# Shaping a nanobody against an acyl carrier protein

The target is an acyl carrier protein from Actinomycetes: MTLQPTTSPLDVEELRAVVADALELPVEEVTDDARFKEDLDVDSLISLEIAVRIEEQYGIRIDDSDLADLGSFRRIAELVRDRVASRSAA

The starting nanobody, numbered sequentially rather than by an antibody scheme, is: EVQLVESGGGLVQAGDSLRLSCTASGRGRRIYTMAWFRQAPGKEREFVSVIRIVSRRTDYADSVRGRFSISADSAKNTVYLQMNSLKPEDTAVYYCAVPRPLAGLDFGDESGYAHWGQGTQVTVSS

Predicted starting complex, target first:
């Protein structure tokens, strides 16, 4: 009897909610291409909070060199998808 | 910080239905995943069902698939387990649980859960 997979696939809608919660914005404003600084007027230091929440929720590592990639949801989703895939392949 | 309270258990006859509720309260970050487990007397606690609350994706143990249904009401911070066509083998204490952050992603493994409710008894007589 197989109860559950040992890993689950990335749930993009969940990730959007996690990011929106970190930004303290309605999830509807966190569209794929909305730029957090330029379009949503969010403090550039929020990337640290986003990274912490993503590391906690998904058990992945986000390095200082990755913080520049956390400026829109599309880029966050690409990063997280790649890191989750690398974790599972190990 | 989070507290989970189960309700809805009781004594029923085989073939009956019950609906269990699990309400989350307390301070803390939003809960994104919640699961039901059950433990029959003298047996290990076993996975029943899980829901990813935002996407509403669900999964079930094979023994309950097709009979049990899990759902969520985000406005009430509540997850439900609808149990239909109950069998004496479903007799157990039912627990709701929230996964540990960073715990890996095997939702069927109870060691991946940090917060548990007190449990609610379900007894199914023949």
């Amino acid at each position: 009897m197989t109860l559950q997979p040992t890993t689950s696939p990335l749930d993009v809608e969940e990730l959007r909610a996690v990011v929106a919660d970190a930004l303290e914005l309605p999830v509807e404003e966190v569209t794929d291409d909305a730029r957090f600084k330029e379009d949503l007027d969010v403090d550039s230091l929020i990337s640290l909070e986003i990274a912490v929440r993503i590391e906690e929720q998904y058990g992945i590592r986000i390095d200082d060199s990755d913080l520049a990639d956390l400026g829109s949801f599309r880029r966050i989703a690409e990063l997280v998808r790649d890191r989750v895939a690398s974790r599972s392949a190990a | 910080e989070v507290q989970l309270v189960e309700s809805g258990g009781g004594l029923v006859q085989a073939g009956d239905s019950l609906r269990l509720s699990c309400t989350a309260s307390g301070r803390g970050r939003r809960i994104y995943t919640m699961a039901w487990f059950r433990q029959a007397p003298g047996k290990e606690r076993e996975f029943v069902s899980v829901i990813r609350i935002v996407s509403r994706r669900t999964d079930y143990a094979d023994s309950v698939r097709g009979r049990f249904s899990i759902s969520a009401d985000s406005a009430k911070n509540t997850v439900y387990l609808q149990m239909n066509s109950l069998k004496p083998e479903d007799t157990a204490v039912y627990y709701c649980a929230v996964p540990r952050p960073l715990a890996g992603l095997d939702f069927g493994d109870e060691s991946g859960y940090a917060h548990w409710g007190q449990g609610t008894q379900v007894t199914v007589s023949s």

All structures and effects on binding described here are computed, not measured.

## The CDR1 arginines and the edge of CDR2

The first step combines Arg29Ser, Arg30Gly and Leu105Ile. Binder Arg29 forms salt bridges with target Glu49 and Glu56, Arg30 pairs with target Asp21, and Leu105 grazes target Pro5 to Thr7. Predicted binding is far weaker, and the nanobody cannot be reliably placed. Losing positive charges that face an acidic surface is a plausible cause.

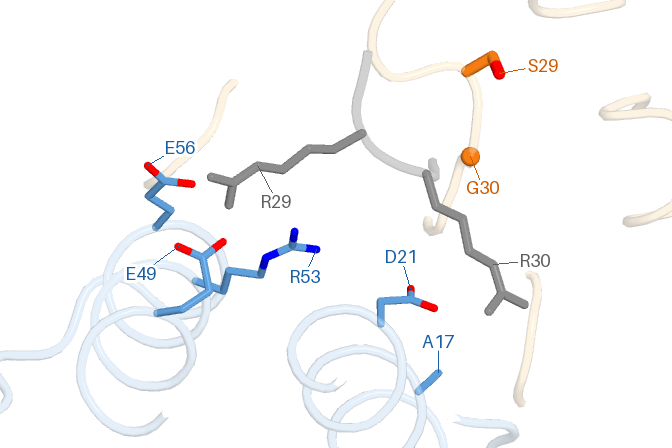
Arg29Ser and Arg30Gly are overlaid on the earlier pose near target Asp21, Glu49 and Glu56, with old side chains gray, new ones orange and target residues blue. Dashes in these pictures mark polar contacts in a single prediction; the discussion ignores those that don't recur across predictions.

Ser55Thr alters a serine that hydrogen-bonds to target Asp11. Predicted affinity falls sharply, and no dependable binding mode emerges. Threonine keeps a hydroxyl, so its extra methyl may be the obstacle.

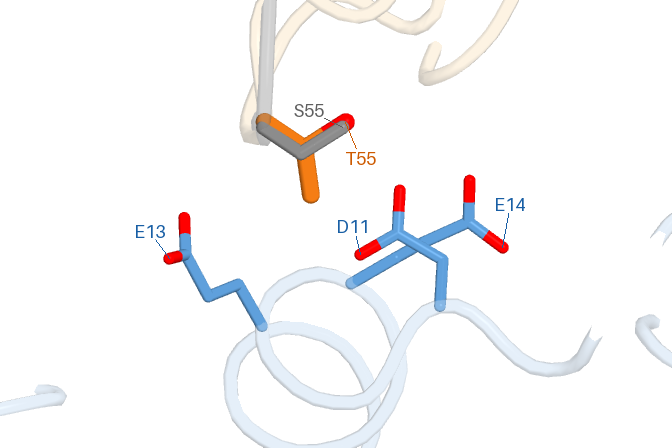
Ser55Thr is overlaid on the earlier pose near target Asp11, Glu13 and Glu14.

Leu105Ile now comes alone, at the leucine that skims target Pro5 to Thr7. It is predicted to be harmless but brings no gain, so the starting design remains the current lead. The pose shifts, and isoleucine just reaches target Thr6. This points to the arginine mutations as the trouble in the first step.

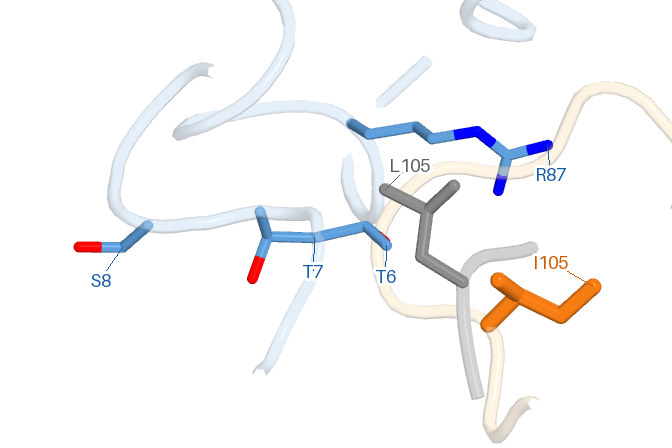
Leu105Ile is shown with target Thr6, Thr7, Ser8 and Arg87.

Ser55Ile again replaces the hydrogen-bond partner of target Asp11. It comes out far behind in the prediction, with no trustworthy placement. Both threonine and isoleucine branch next to the backbone, which suggests that this site needs a small polar residue.

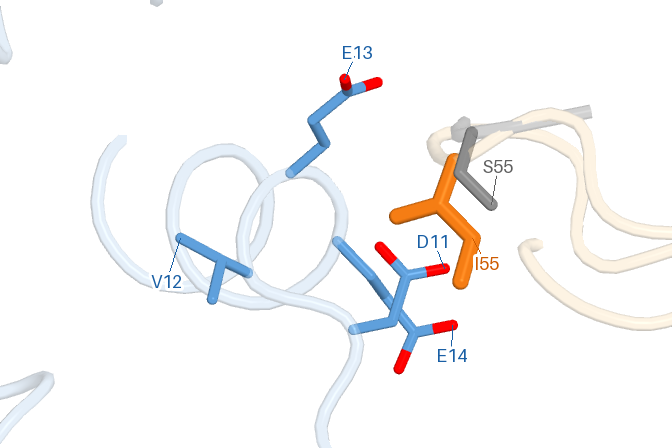
Ser55Ile is overlaid on the earlier pose near target Asp11 to Glu14.

The next step joins Arg29Tyr, Phe107His and Gly108Ser. The arginine pairs with target Glu49 and Glu56, the phenylalanine brushes target Pro5, and the glycine has no lasting partner. The set is predicted to be very harmful. The modelled complex is too uncertain to show which mutation is responsible.

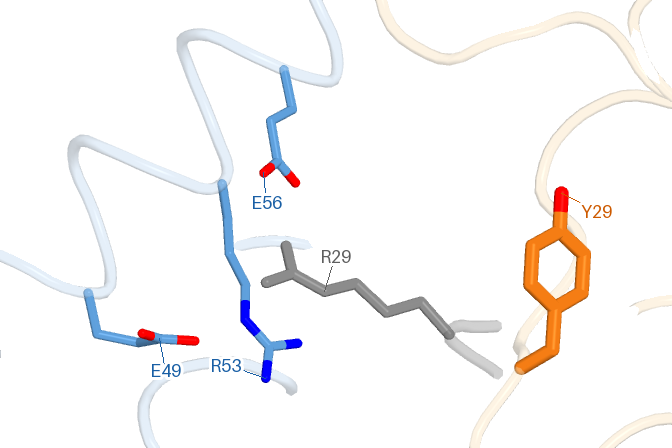
Arg29Tyr is overlaid on the earlier pose near target Glu49, Arg53 and Glu56.

## CDR3 and the helix end around target Tyr58

Leu102Met comes with Asp106Met. Binder Leu102 rests against target Glu56 and shares a backbone hydrogen bond with it, while Asp106 grazes target Gln4 and Pro5. Predicted affinity rises, and this becomes the current lead. Met102 keeps the backbone bond and leans on target Glu55, while Met106 lightly meets target Thr6 and Thr7. Altered packing or one less negative charge near an acidic target could contribute, but neither mutation is isolated.

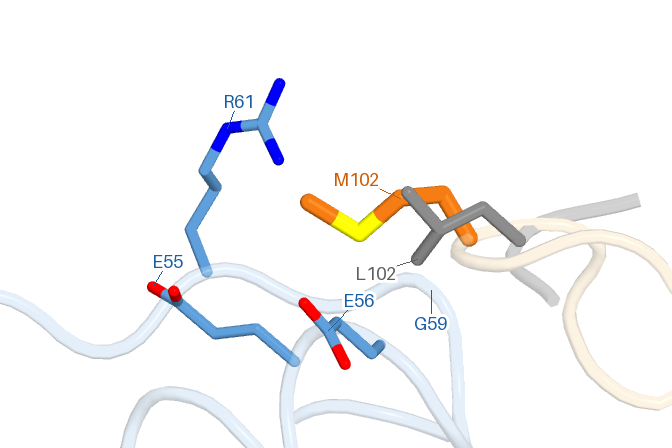
Leu102Met is shown with target Glu55, Glu56, Gly59 and Arg61.

Arg52Lys, Pro101Tyr and the reversal Met102Leu follow. Binder Arg52 has a salt bridge to target Glu14, Pro101 lies against target Glu56, and Met102 contacts target Glu55 and Glu56. The trio is predicted to boost binding and is carried forward.

The pose shifts. Binder Tyr101 spreads over target Gln57, Tyr58, Gly59 and Arg87. Leu102 nestles among target Glu14, Gln57 and Tyr58, with its backbone bond now going to Gln57. Lys52 keeps the salt bridge and also presses against target Glu14. Elsewhere, binder Thr33 gains a hydrogen bond to that glutamate, and Ala103 settles against target Leu10 and Tyr58. The broad aromatic ring may help seat the loop, though the credit belongs to the set.

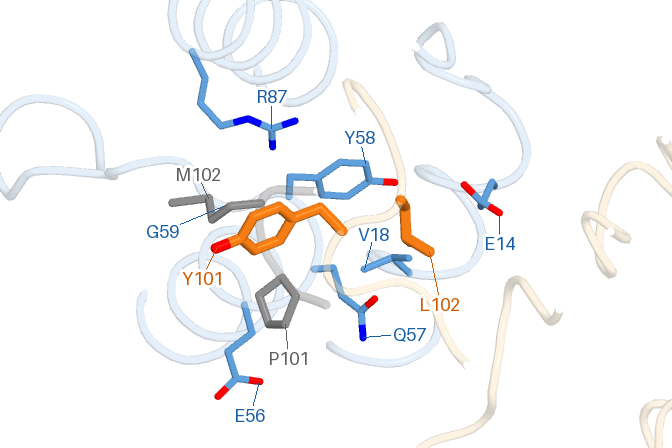
Met102Leu and Pro101Tyr are shown near target Glu14, Gln57, Tyr58 and Arg87, with the old binder overlaid on the new pose.

Val54Asn and Ala103Trp change two small nonpolar residues. The valine touches target Glu13, Glu14 and Ala17, while the alanine touches target Leu10 and Tyr58 and bonds through its backbone to target Arg87. Predicted binding is weaker. Asn54 retains only target Ala17. Trp103 contacts target Tyr58, Val84 and Arg87 but gives up Leu10 and the hydrogen bond. Poorer fit at either site could explain the decline.

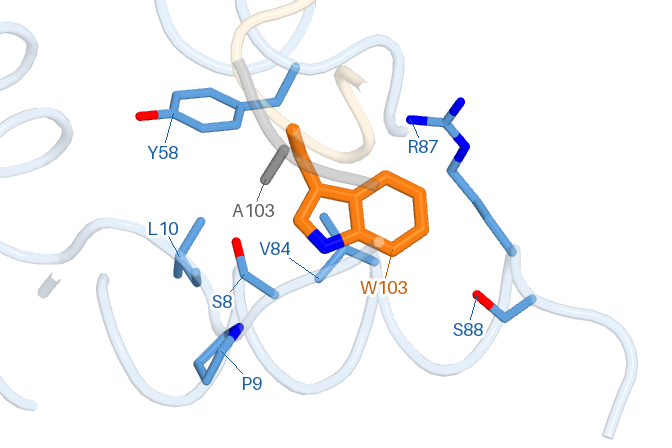
Ala103Trp is shown with target Leu10, Tyr58, Val84 and Arg87.

## The rim of the interface

Met106Asp restores the original residue where methionine now rests on target Thr7. It comes out ahead in the prediction and becomes the current lead. Aspartate only brushes target Thr6 and Thr7, and binder Arg29 loses its salt bridge to target Glu49. These contacts do not explain the gain.

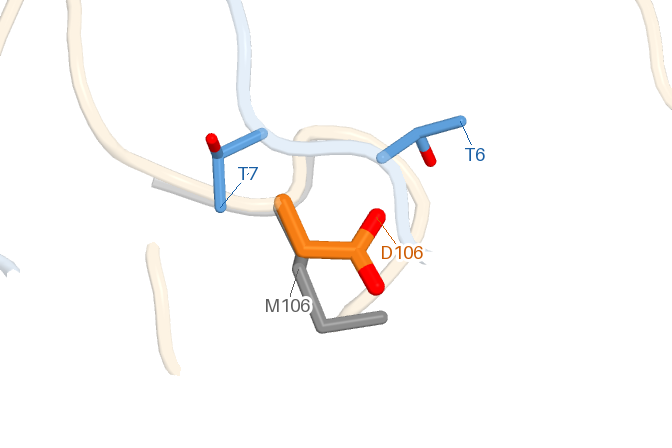
Met106Asp is shown with target Thr6 and Thr7.

Arg29Phe removes an arginine that pairs with target Glu56 but also lies against the like-charged target Arg53. Predicted affinity is essentially unchanged, and the current lead stays. Phenylalanine finds no stable contact, so the arginine's attraction and repulsion may roughly cancel. This casts suspicion on Arg30Gly in the first step, although the pose has since moved.

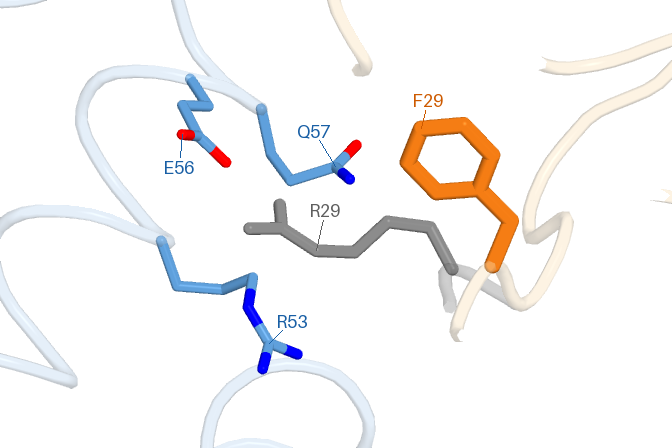
Arg29Phe is shown with target Arg53, Glu56 and Gln57.

## CDR3 between target Ser8 and Tyr58

Ala103Arg replaces the alanine tucked against target Leu10 and Tyr58 and backbone-bonded to target Arg87. It is predicted to diminish binding greatly, and no convincing complex forms. Together with the tryptophan variant, this suggests limited room, and a positive charge near target Arg87 may add to the cost.

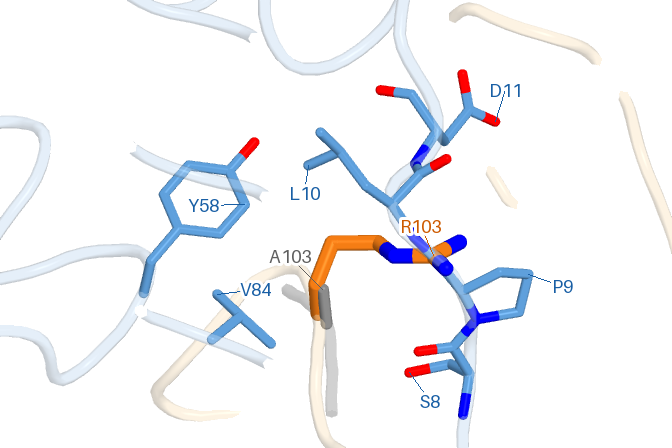
Ala103Arg is overlaid on the earlier pose near target Leu10, Tyr58 and Val84.

Leu102Tyr is paired with Phe107Asn. The leucine sits among target Glu14, Gln57 and Tyr58, and the phenylalanine now covers target Ser8. Predicted affinity falls steeply. Tyr102 keeps the same partners, but Asn107 hardly reaches target Ser8, and binder Lys52 loses its packing against target Glu14. Crowding at 102 and lost coverage at 107 are both possible causes.

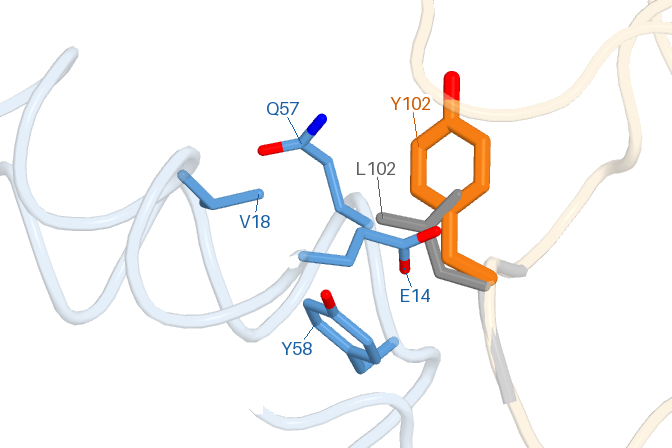
Leu102Tyr is shown with target Glu14, Val18, Gln57 and Tyr58.

Tyr101Ile, Ala103Val and Leu105Val come together. The tyrosine spans target Gln57 to Gly59 and Arg87, the alanine meets target Leu10 and Tyr58, and the leucine's backbone bonds to target Ser8. The step is predicted to be harmful. Val103 adds target Pro9 and Val84, and Val105 keeps the backbone bonds. However, Ile101 loses target Gly59 and Arg87, and binder Gly104 loses its hydrogen bond to that arginine. The added packing may not make up for the missing ring.

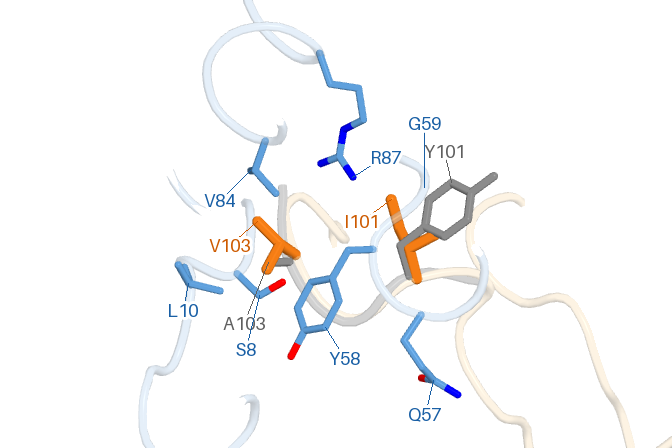
Ala103Val and Tyr101Ile are shown with target Leu10, Tyr58, Val84 and Arg87.

## Around target Glu14 and Asp21

Arg30Leu and Thr33Val replace, respectively, the salt-bridge partner of target Asp21 and a hydrogen-bond partner of target Glu14. The pair comes out behind in the prediction. Leu30 still touches target Asp21, while Val33 only grazes target Glu14. Nonpolar side chains cannot hydrogen-bond to these carboxylates, and new contacts, including a salt bridge from binder Lys52 to target Asp11, apparently do not compensate.

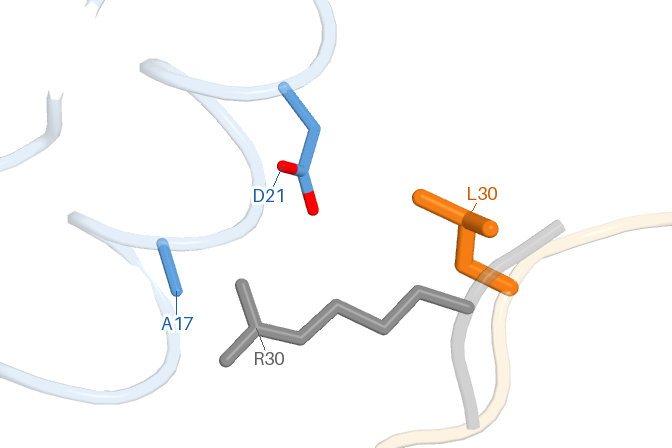
Arg30Leu is shown with target Ala17 and Asp21.

Tyr32Asn changes a tyrosine that lies across target Glu14, Ala17, Val18 and Gln57 and hydrogen-bonds to target Asp21. Predicted binding is much weaker. Of those partners, asparagine keeps only Glu14. It is probably too short both to cover the helix and to reach the aspartate.

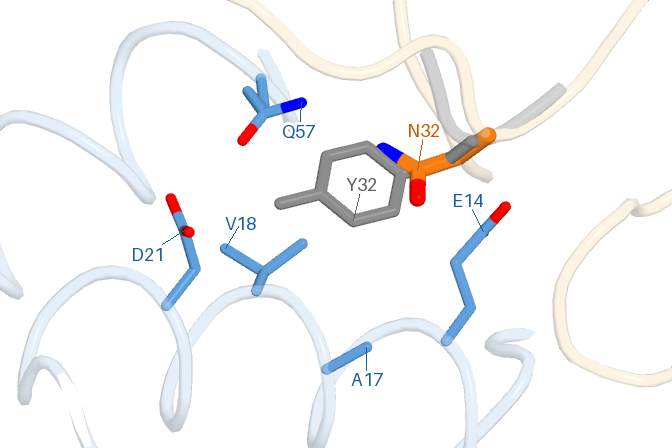
Tyr32Asn is shown with target Glu14, Ala17, Val18, Asp21 and Gln57.

Tyr32Leu replaces the same ring, alongside Arg100Gln at an arginine that skims target Glu56 and Gln57. Predicted affinity falls. Leu32 also holds only target Glu14, and Gln100 faintly contacts target Gln57. Hydrophobicity alone seems not to replace tyrosine's reach and hydroxyl, though the second mutation clouds the comparison.

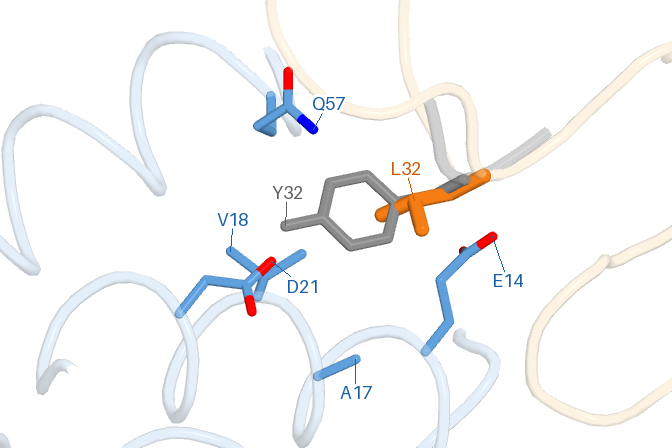
Tyr32Leu is shown with target Glu14, Ala17, Val18, Asp21 and Gln57.

Arg30Tyr and Asp106Glu alter the arginine paired with target Asp21 and the aspartate beside target Thr6 and Thr7. They are predicted to be very harmful. Tyr30 touches target Asp21 without a charge pair, Glu106 stays peripheral, and binder Gly104 loses its bond to target Arg87. As with leucine at 30, the missing salt bridge is a likely contributor.

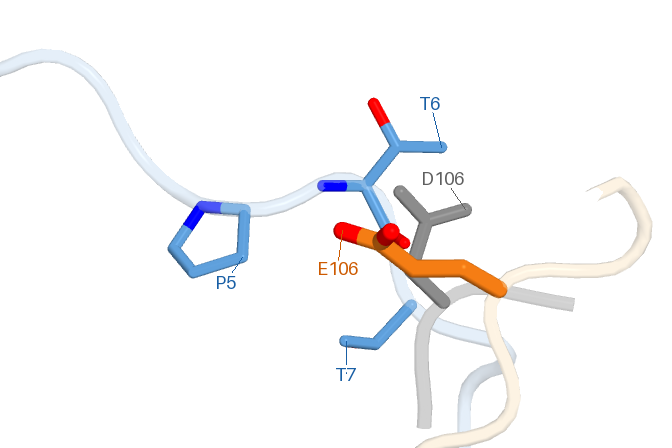
Asp106Glu is shown with target Pro5, Thr6 and Thr7.

Tyr32Asn returns with Leu102Val, changing two residues that both contact target Glu14 and Gln57. The variant comes out far behind in the prediction, and its placement is uncertain. Tyr32Asn is already costly alone, and shortening the leucine may loosen the same patch further.

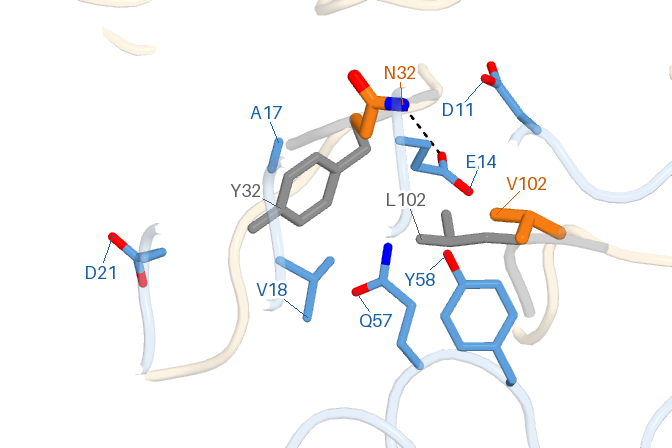
Tyr32Asn and Leu102Val are shown with target Glu14, Asp21, Gln57 and Tyr58.

## The whole interface

The best design is the lead produced by Met106Asp: EVQLVESGGGLVQAGDSLRLSCTASGRGRRIYTMAWFRQAPGKEREFVSVIKIVSRRTDYADSVRGRFSISADSAKNTVYLQMNSLKPEDTAVYYCAVPRYLAGLDFGDESGYAHWGQGTQVTVSS

With both methionines reverted, it differs from the start only by Arg52Lys and Pro101Tyr. Its predicted binding is far stronger, and its interface is modelled with confidence.

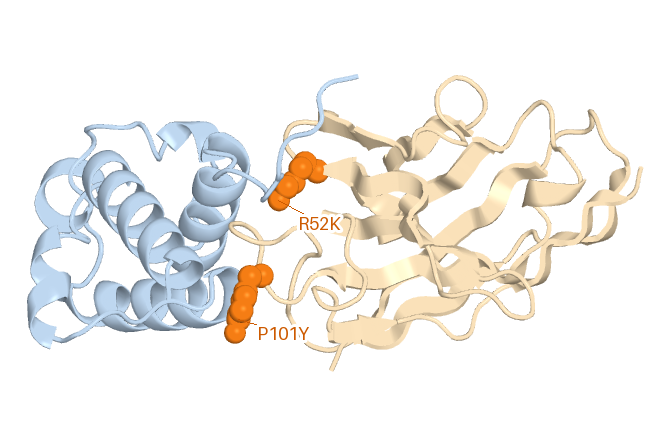
The whole final complex is shown with the target pale blue, the binder pale orange and side chains that differ from the start as orange spheres.

The predictions favor a binder that meets the target's acidic residues with positive or polar groups: Arg30 for target Asp21, Lys52 and Thr33 for target Glu14, and a small Ser55 for target Asp11. They favor tyrosine at binder position 32, covering the helix alongside Val54, and at 101, reaching from target Gln57 to Arg87. Leu102 and a compact Ala103 suit the surface around target Tyr58, while Phe107 and the backbone of binder residues 104 and 105 hold target Ser8.

Binder positions 29 and 105 each tolerate the one substitution tested alone. The clearest things to avoid, by these predictions, are branching at 55, a long charged residue at 103 and loss of the ring at 32. Combined mutations also argue against removing the charge at 30.